Amino acid swaps in a nanobody designed against a Chryseobacterium protein

The target was the secretion system C-terminal sorting domain-containing protein from Chryseobacterium.

Target sequence, possibly a single domain: MSLPNPTIDILNIKTDSKINSVSVVDLTGRKVNVRLDSDKVDVRSLPAGTYLINVETKDGISTEKFIKK

Starting nanobody, numbered sequentially along the chain: QVQLQESGGGLVQAGGSLRLSCATSTHRSKIIILAWFRQAPGKEREFVAVLMVALRETDYANSVKNRFTISRDNAKNTVYLQMNSLKPEDTAVYYCAALVYRPGGGGSSLQLNWGQGTQVTVSS

Here is the predicted structure of the unmutated complex.
Amino acid sequence: MSLPNPTIDILNIKTDSKINSVSVVDLTGRKVNVRLDSDKVDVRSLPAGTYLINVETKDGISTEKFIKK
Amino acid sequence: QVQLQESGGGLVQAGGSLRLSCATSTHRSKIIILAWFRQAPGKEREFVAVLMVALRETDYANSVKNRFTISRDNAKNTVYLQMNSLKPEDTAVYYCAALVYRPGGGGSSLQLNWGQGTQVTVSS
């Protein structure tokens, strides 16, 4: 799984599996609310900073870092 | 369930070194990240270092980059923070944290867990 980094507004998730859920956590330990639309995650409302995105599929969970500008 | 226990804090002179340890134990959970945070008196808890377990990647706060190293011993289920070239500004309670995944889906499958903290005091 790969993600653009850094980003301003939309994260595109590349995966061969159907996405069951997405969760984003900031590095202060807080979950942040984001919208998932198909394979796109809207991060426009997030403050600038470093985040971890967790993508759940039938095959388990994948985690990636992204930087919001 | 995740249990985290920090150790290795203490008093150290500026310029010195200290290694923190965090024993981890899990039950029915997969650790996604391991991290160190710190909180100085009167300040918000701040990020220090992170280990992204599956990616085997690390990242650091700019204030500790090149001085601190996060690492893990999988055989001992222990994560470490090696702190070199310590400064009085590094004085804080240091917390170990783990982001864990429990299979089963839904919005609560990820959970951030904290240890109780260990005090590090750097004197000039």
């Amino acid at each position: 799984m790969s993600l653009p980094n850094p980003t301003i507004d939309i994260l595109n998730i590349k995966t061969d599996s159907k996405i069951n859920s997405v969760s984003v956590v900031d590095l202060t330990g807080r979950k942040v609310n984001v919208r998932l639309d198909s394979d796109k995650v809207d991060v426009r409302s997030l403050p600038a900073g470093t985040y971890l995105i967790n993508v759940e599929t039938k095959d388990g969970i994948s985690t990636e870092k992204f930087i919001k500008k | 369930q995740v249990q985290l226990q920090e150790s290795g804090g203490g008093l150290v002179q500026a310029g010195g070194s200290l290694r923190l340890s965090c024993a981890t134990s899990t039950h029915r959970s997969k650790i996604i990240i391991l991290a160190w945070f710190r909180q100085a008196p009167g300040k918000e808890r701040e990020f220090v270092a992170v280990l992204m377990v599956a990616l085997r990647e690390t990242d650091y706060a700019n204030s500790v980059k090149n001085r601190f190293t996060i690492s893990r011993d999988n055989a001992k289920n222990t994560v470490y923070l090696q702190m070199n070239s310590l400064k009085p500004e590094d004085t804080a309670v240091y917390y170990c944290a783990a982001l864990v995944y429990r299979p089963g889906g839904g919005g609560s499958s990820l959970q951030l867990n904290w240890g109780q903290g260990t005090q590090v005091t750097v004197s000039s």

All structures, and every judgement of how a swap affected binding, were computed rather than measured.

1. Leu55→His in the binder's CDR2, with Tyr101→Val and Gly104→Tyr in CDR3, left the nanobody a weaker predicted binder. Neither this candidate nor the starting design could be placed reliably on the target, so no contacts were available to explain the difference. The starting design remained the incumbent.

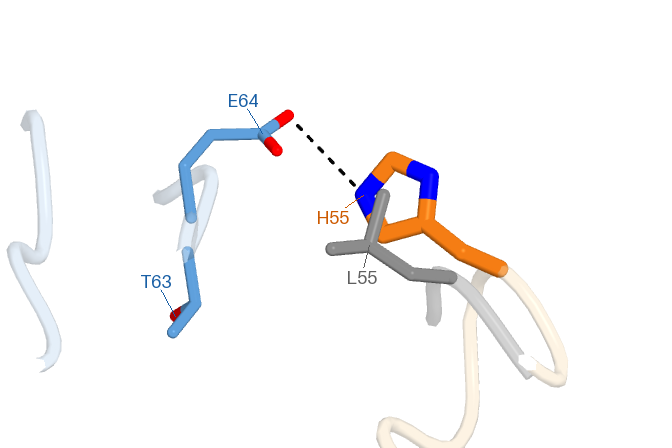
Leu55→His near target Thr63 and Glu64, with the old side chain in gray, the new one in orange and target residues in blue. These views use one predicted model apiece and draw its polar contacts as dashes; the text counts only contacts that most of the models share.

2. Introduced into the starting design, Tyr101→Asp was a setback for predicted binding. A large aromatic side chain in CDR3 gave way to a short, negatively charged one. Losing the ring may have been costly, but neither design had a dependable pose to support that reading, and the swap was dropped.

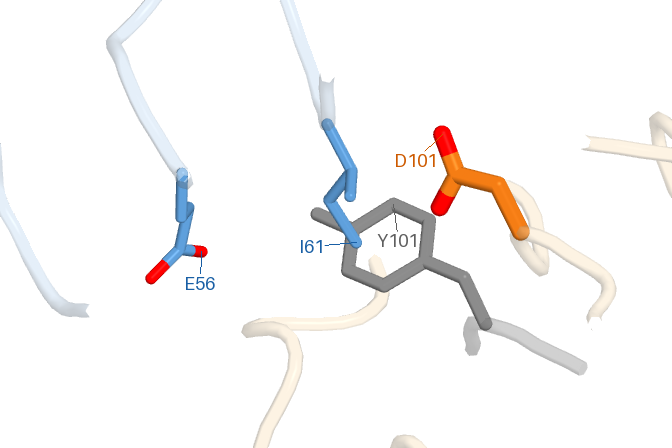
Tyr101→Asp, shown with target Glu56 and Ile61.

3. Ala54→Ser in CDR2, with Tyr101→Trp and Pro103→Arg in CDR3, appeared beneficial to modelled binding. A defined pose emerged, in which binder Trp101 lay against target Glu56, Gly60 and Ile61. Binder Ser54 only grazed target Thr63, and Arg103 brushed target Lys58, Asp59 and Gly60. The broad indole ring plausibly helped to anchor the loop, although its share could not be separated from the other swaps. This candidate became the incumbent.

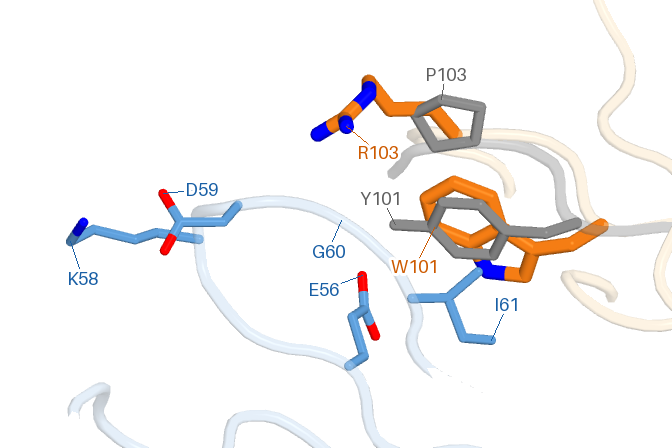
Tyr101→Trp and Pro103→Arg beside target Glu56, Lys58, Asp59, Gly60 and Ile61.

4. Leu110→Met in CDR3 left the nanobody a weaker binder in the prediction. The leucine had made only marginal contact with target Ser23, Val25 and Asn54, yet with methionine the pose became uncertain. Such light contacts did not readily explain the loss. Leu110 was retained.

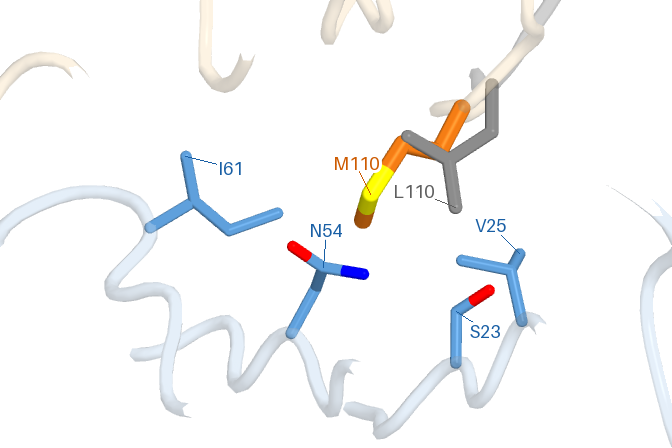
Leu110→Met with target Ser23, Val25, Asn54 and Ile61.

5. Introduced together, Lys30→Asn and Ile33→Gly in CDR1 and Leu55→Pro in CDR2 were a major setback for computed binding. In the incumbent, Lys30 rested on target Ile61 and hydrogen-bonded to its backbone, Ile33 met target Leu52, and Leu55 lay along target Thr63 and Glu64. The candidate had no reliable pose and was discarded. Each swap removed side-chain surface used for packing, so any of them could have contributed.

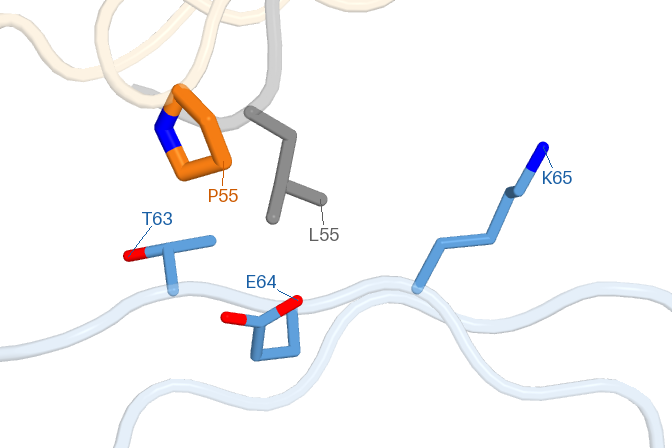
Leu55→Pro near target Thr63, Glu64 and Lys65.

6. Leu55→Pro alone appeared strongly detrimental to predicted binding. The leucine had covered part of a target strand at Thr63 and Glu64, and without it no trustworthy complex was obtained. Proline has less reach and restricts the backbone, so it may have both removed packing and distorted CDR2. This rejected swap was enough for a large loss, though that did not show the other two swaps in candidate 5 to be harmless.

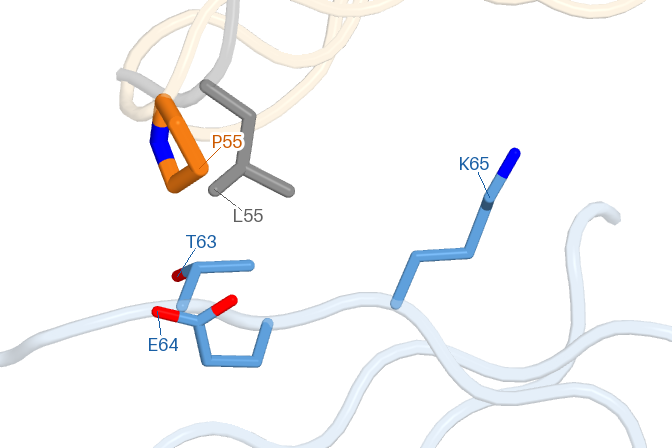
Leu55→Pro, with the variant laid onto the earlier design's pose beside target Thr63, Glu64 and Lys65.

7. Trp101→Leu left the nanobody a much weaker predicted binder. The tryptophan had spanned target Glu56, Gly60 and Ile61, whereas the leucine candidate lacked a settled pose. Hydrophobicity alone therefore seemed insufficient. A glycine leaves the target's backbone accessible, and a wide, flat ring probably covered that surface better than a smaller, branched side chain could. Trp101 stayed.

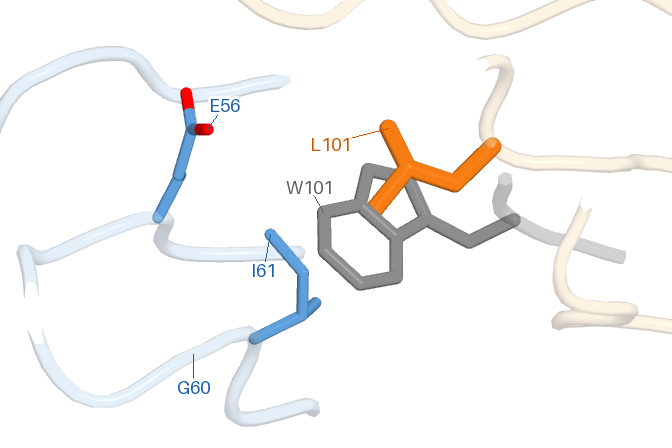
Trp101→Leu with target Glu56, Gly60 and Ile61.

8. Introduced into the incumbent, Lys30→Met, Glu57→Ser, Leu99→Pro and Leu112→Thr were a large setback for modelled binding. Binder Lys30 had hydrogen-bonded to the backbone of target Ile61, and Glu57 had formed a salt bridge with target Lys65. In CDR3, Leu99 and Leu112 had rested on target Val25 and Gly29, respectively. The candidate could not be positioned with confidence and was rejected. Loss of the charge pair and strain from proline were both plausible causes, but neither was tested alone.

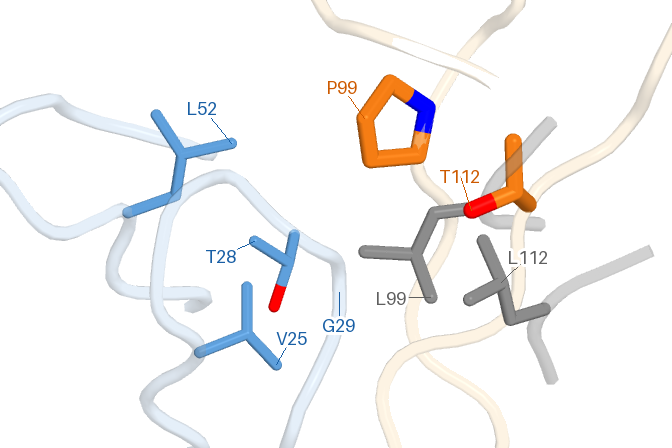
Leu99→Pro and Leu112→Thr near target Val25, Thr28, Gly29 and Leu52.

9. Val50→Ile in CDR2 appeared detrimental to computed binding. The valine had packed against Leu27 in a target loop, and adding a single methylene group left the pose unresolved. Because both side chains are hydrophobic and beta-branched, the result suggested a snug fit with little spare room. The incumbent kept Val50.

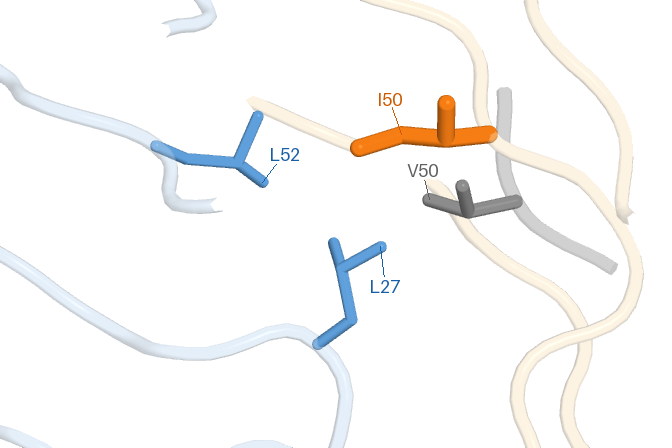
Val50→Ile beside target Leu27 and Leu52.

10. Asp59→Trp in the binder's CDR2 left it a weaker binder by prediction. The aspartate had also lain against target Leu27, while the tryptophan candidate gave no dependable placement. An aromatic ring might seem a natural partner for leucine, but this one may have been too bulky for the space. The swap was not kept.

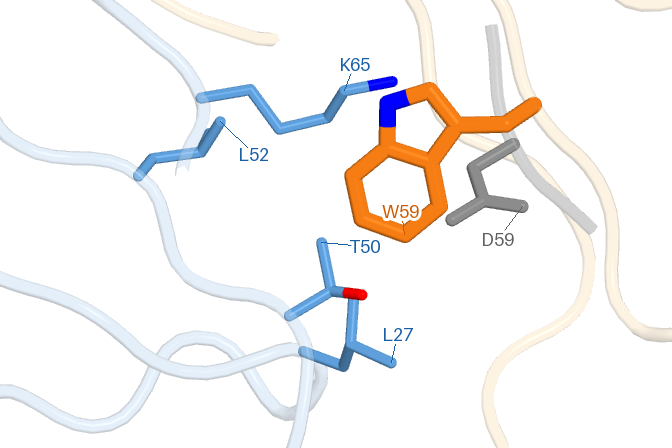
Binder Asp59→Trp with target Leu27, Thr50, Leu52 and Lys65.

11. Introduced as a set, Ile32→Val, Ser54→Thr and Leu112→Lys were a setback for predicted binding. Binder Ile32 had packed against target Thr63, which Ser54 touched lightly, and Leu112 had covered target Gly29. No reliable pose remained. Shortening residue 32 or placing a charge at 112 might have weakened the packing, but the effects could not be separated. The incumbent stood.

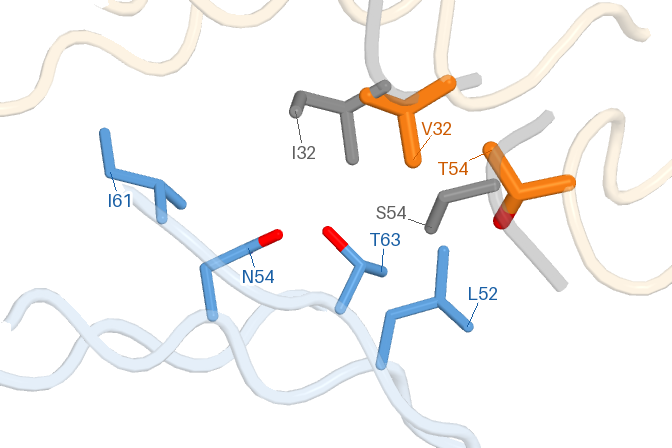
Ile32→Val and Ser54→Thr near target Leu52, Asn54, Ile61 and Thr63.

12. Lys30→Tyr, Ile32→Leu and Leu99→Ile appeared highly detrimental to modelled binding. The original residues had contacted target Ile61, Thr63 and Val25, respectively, and the candidate's orientation on the target was uncertain. Two swaps merely moved a side-chain branch, so shape may have mattered, although replacing the hydrogen-bonding lysine with a bulky ring could equally have been responsible. None was carried forward.

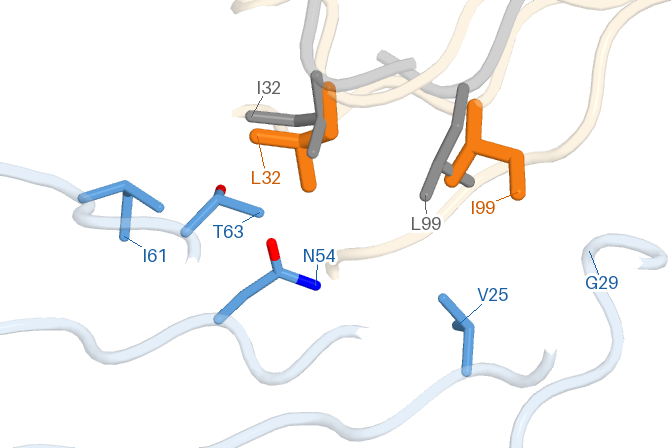
Ile32→Leu and Leu99→Ile with target Val25, Gly29, Asn54, Ile61 and Thr63.

13. Ile33→Met in CDR1 left the nanobody a stronger predicted binder. Isoleucine had reached only target Leu52, whereas methionine kept that contact and added target Leu27. Its longer, unbranched and flexible side chain apparently bridged the two leucines, engaging a strand and a loop of the target as one hydrophobic patch. This candidate became the incumbent.

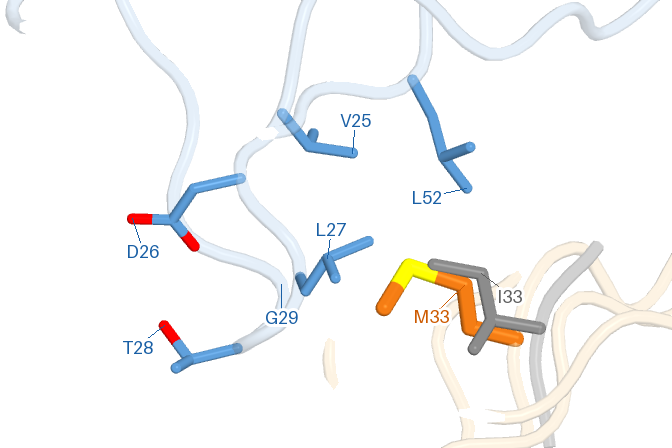
Ile33→Met beside target Leu52 and the stretch from Val25 to Gly29.

14. Introduced into the new incumbent, Arg28→Gly, Lys30→Thr, Gln111→Asp and Leu112→Asn were an improvement for computed binding. Binder Leu112 had by then only skimmed target Thr28, whereas Asn112 hydrogen-bonded to the backbone of target Gly29. Binder Thr30 still packed against target Ile61 but lacked the lysine's hydrogen bond, and positions 28 and 111 had no consistent contact before or after. Nearby, binder Leu110 exchanged packing on target Lys31 for a backbone hydrogen bond to it, and settled against target Ser23. Better polar pairing along CDR3 was a possible explanation, though no swap was isolated. All four were carried forward.

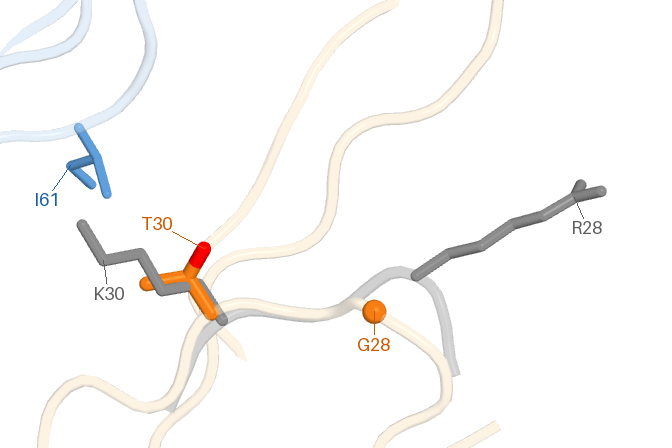
Lys30→Thr and Arg28→Gly, shown with target Ile61.

15. Gly105→Pro in CDR3 appeared beneficial to predicted binding. Neither residue made lasting contact with the target, but the neighbouring interactions changed. Binder Arg103 gained packing and a salt bridge with target Glu56, plus a hydrogen bond to the backbone of target Thr57, while Leu110 lost its packing on target Ser23. Proline probably acted indirectly, stiffening the loop in a shape that presented the arginine to the target. The candidate became the incumbent.

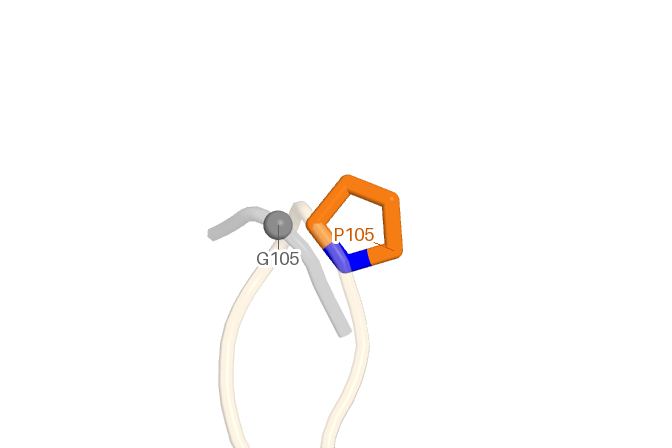
Gly105→Pro, with no target residue close enough to be drawn.

16. Met33→Gln, Ser54→Ala and Asn112→Arg left the nanobody a far weaker binder in the model. Binder Gln33 still met target Leu52, but replaced packing on target Leu27 with hydrogen bonds to the backbone of Asp26, Leu27 and Gly29. Binder Arg112 bonded to the backbone of target Thr28 instead of Gly29, against which it now lay. Ala54, like the serine, only grazed target Thr63. The added hydrogen bonds may not have repaid the cost of burying a polar amide in a hydrophobic patch, although the other swaps could also have contributed. The candidate was rejected.

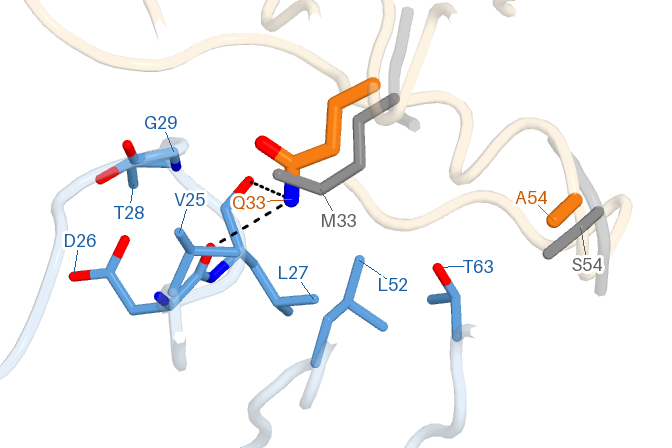
Met33→Gln and Ser54→Ala with target Val25 through Gly29, Leu52 and Thr63.

17. Introduced together, Ser54→Asp, Leu55→Tyr and Leu99→Phe were a severe setback for predicted binding. The pose shifted. Binder residue 55 left target Glu64 and Lys65 to pack and hydrogen-bond with Ser62, residue 54 brushed target Ile61 instead of Thr63, and Phe99 reached target Gly29 as well as Val25. Binder Ile32, Met33 and Phe37 gained contacts with target Asn54, Thr63 and Gly29, respectively. However, binder Met33 and Val50 lost target Leu27, and Phe47 lost target Thr28. The larger rings may have pushed the binder off its seat on that loop, with the new contacts failing to compensate. The incumbent was retained.

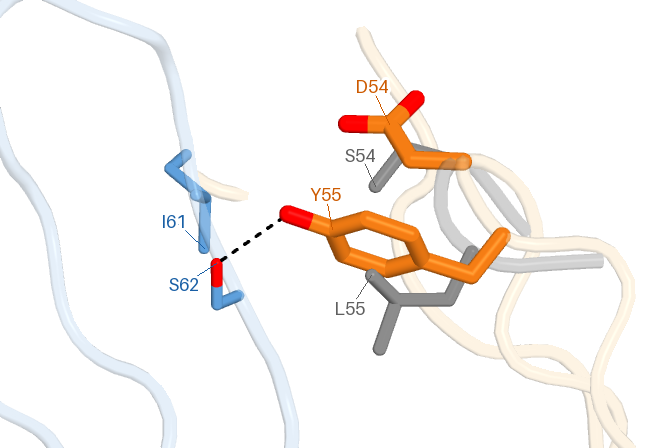
Leu55→Tyr and Ser54→Asp near target Ile61 and Ser62, with the old binder laid onto the new pose.

18. Leu55→Gln, Asp59→Met and Asn112→Leu appeared strongly detrimental to computed binding. Binder Leu55 had lain against target Glu64 and Lys65, binder Asp59 had met target Leu27, and Asn112 had bonded to the backbone of target Gly29. The candidate yielded no credible pose and was dropped. A leucine side chain cannot hydrogen-bond and glutamine offers less nonpolar surface, so several losses may have combined.

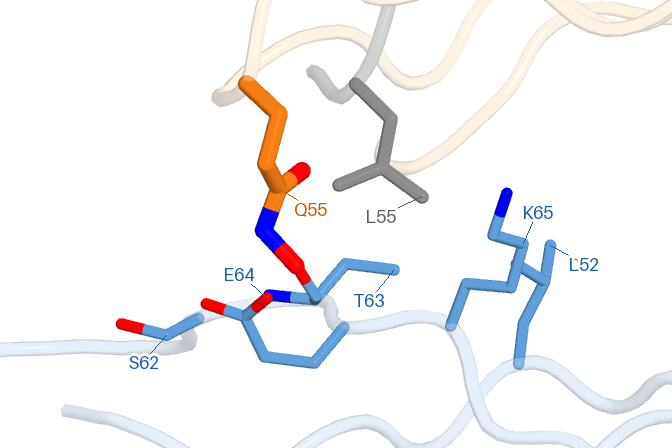
Leu55→Gln with target Leu52 and Ser62 through Lys65.

19. Met33→Phe left the nanobody a much weaker predicted binder. The ring kept contact with target Leu27 and Leu52 and added Gly29. Binder Met52 gained packing on target Lys65, as did Asn112 on target Gly29, but Met52 lost target Leu27, Phe47 lost target Thr28, and Arg103 no longer packed against target Glu56. The rigid ring probably fitted only by displacing neighbours that flexible methionine had accommodated. Met33 was kept.

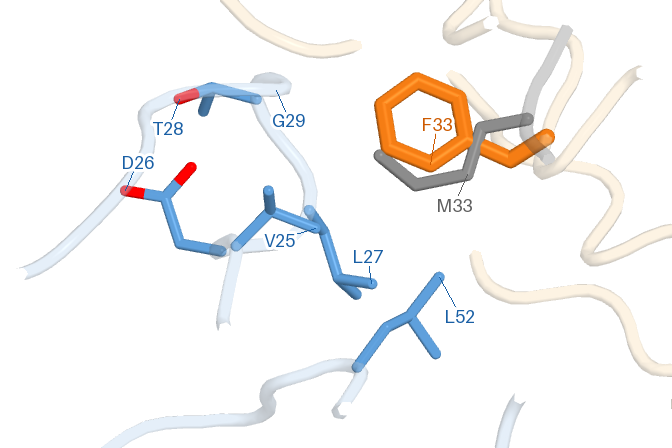
Met33→Phe beside target Val25 through Gly29 and Leu52.

The best design was candidate 15, which had a confidently modelled interface and was predicted to bind far better than the starting nanobody. It carried Arg28→Gly, Lys30→Thr, Ile33→Met, Ala54→Ser, Tyr101→Trp, Pro103→Arg, Gly105→Pro, Gln111→Asp and Leu112→Asn.

Final sequence: QVQLQESGGGLVQAGGSLRLSCATSTHGSTIIMLAWFRQAPGKEREFVAVLMVSLRETDYANSVKNRFTISRDNAKNTVYLQMNSLKPEDTAVYYCAALVWRRGPGGSSLDNNWGQGTQVTVSS

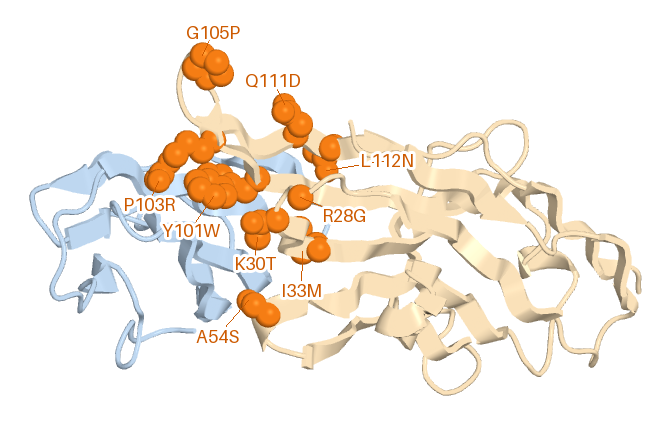
The whole final complex, with the target in pale blue, the binder in pale orange and the side chains that differ from the start as orange spheres.

The predictions favored a closely fitted, mostly hydrophobic surface around target Val25, Leu27, Thr28 and Leu52. Binder Met33 and Met52 each touched both leucines, with binder Val50 and Asp59 also enclosing target Leu27. Framework Phe37 and Phe47 met target Thr28, and Leu99 covered target Val25. Fit seemed to matter more than size: flexible methionine outperformed isoleucine and phenylalanine at position 33, and valine outperformed isoleucine at 50.

Around that patch, the favored binder placed a broad aromatic, Trp101, over target Glu56, Gly60 and Ile61, and an aliphatic Leu55 along target Glu64 and Lys65. It matched charges, pairing binder Glu57 with target Lys65 and binder Arg103 with target Glu56, the latter apparently supported by Pro105. Binder Ser108, Leu110 and Asn112 added hydrogen bonds to target Glu56, Lys31 and Gly29, respectively, the last two involving backbone atoms.

The predictions disfavored added bulk beside target Leu27, smaller non-aromatic residues at binder position 101, and proline at 55. Glutamine at 33 and tyrosine or glutamine at 55 were also suspect, although they were tested only alongside other swaps. Extra contacts did not improve predicted binding in candidates that gave up packing around target Leu27.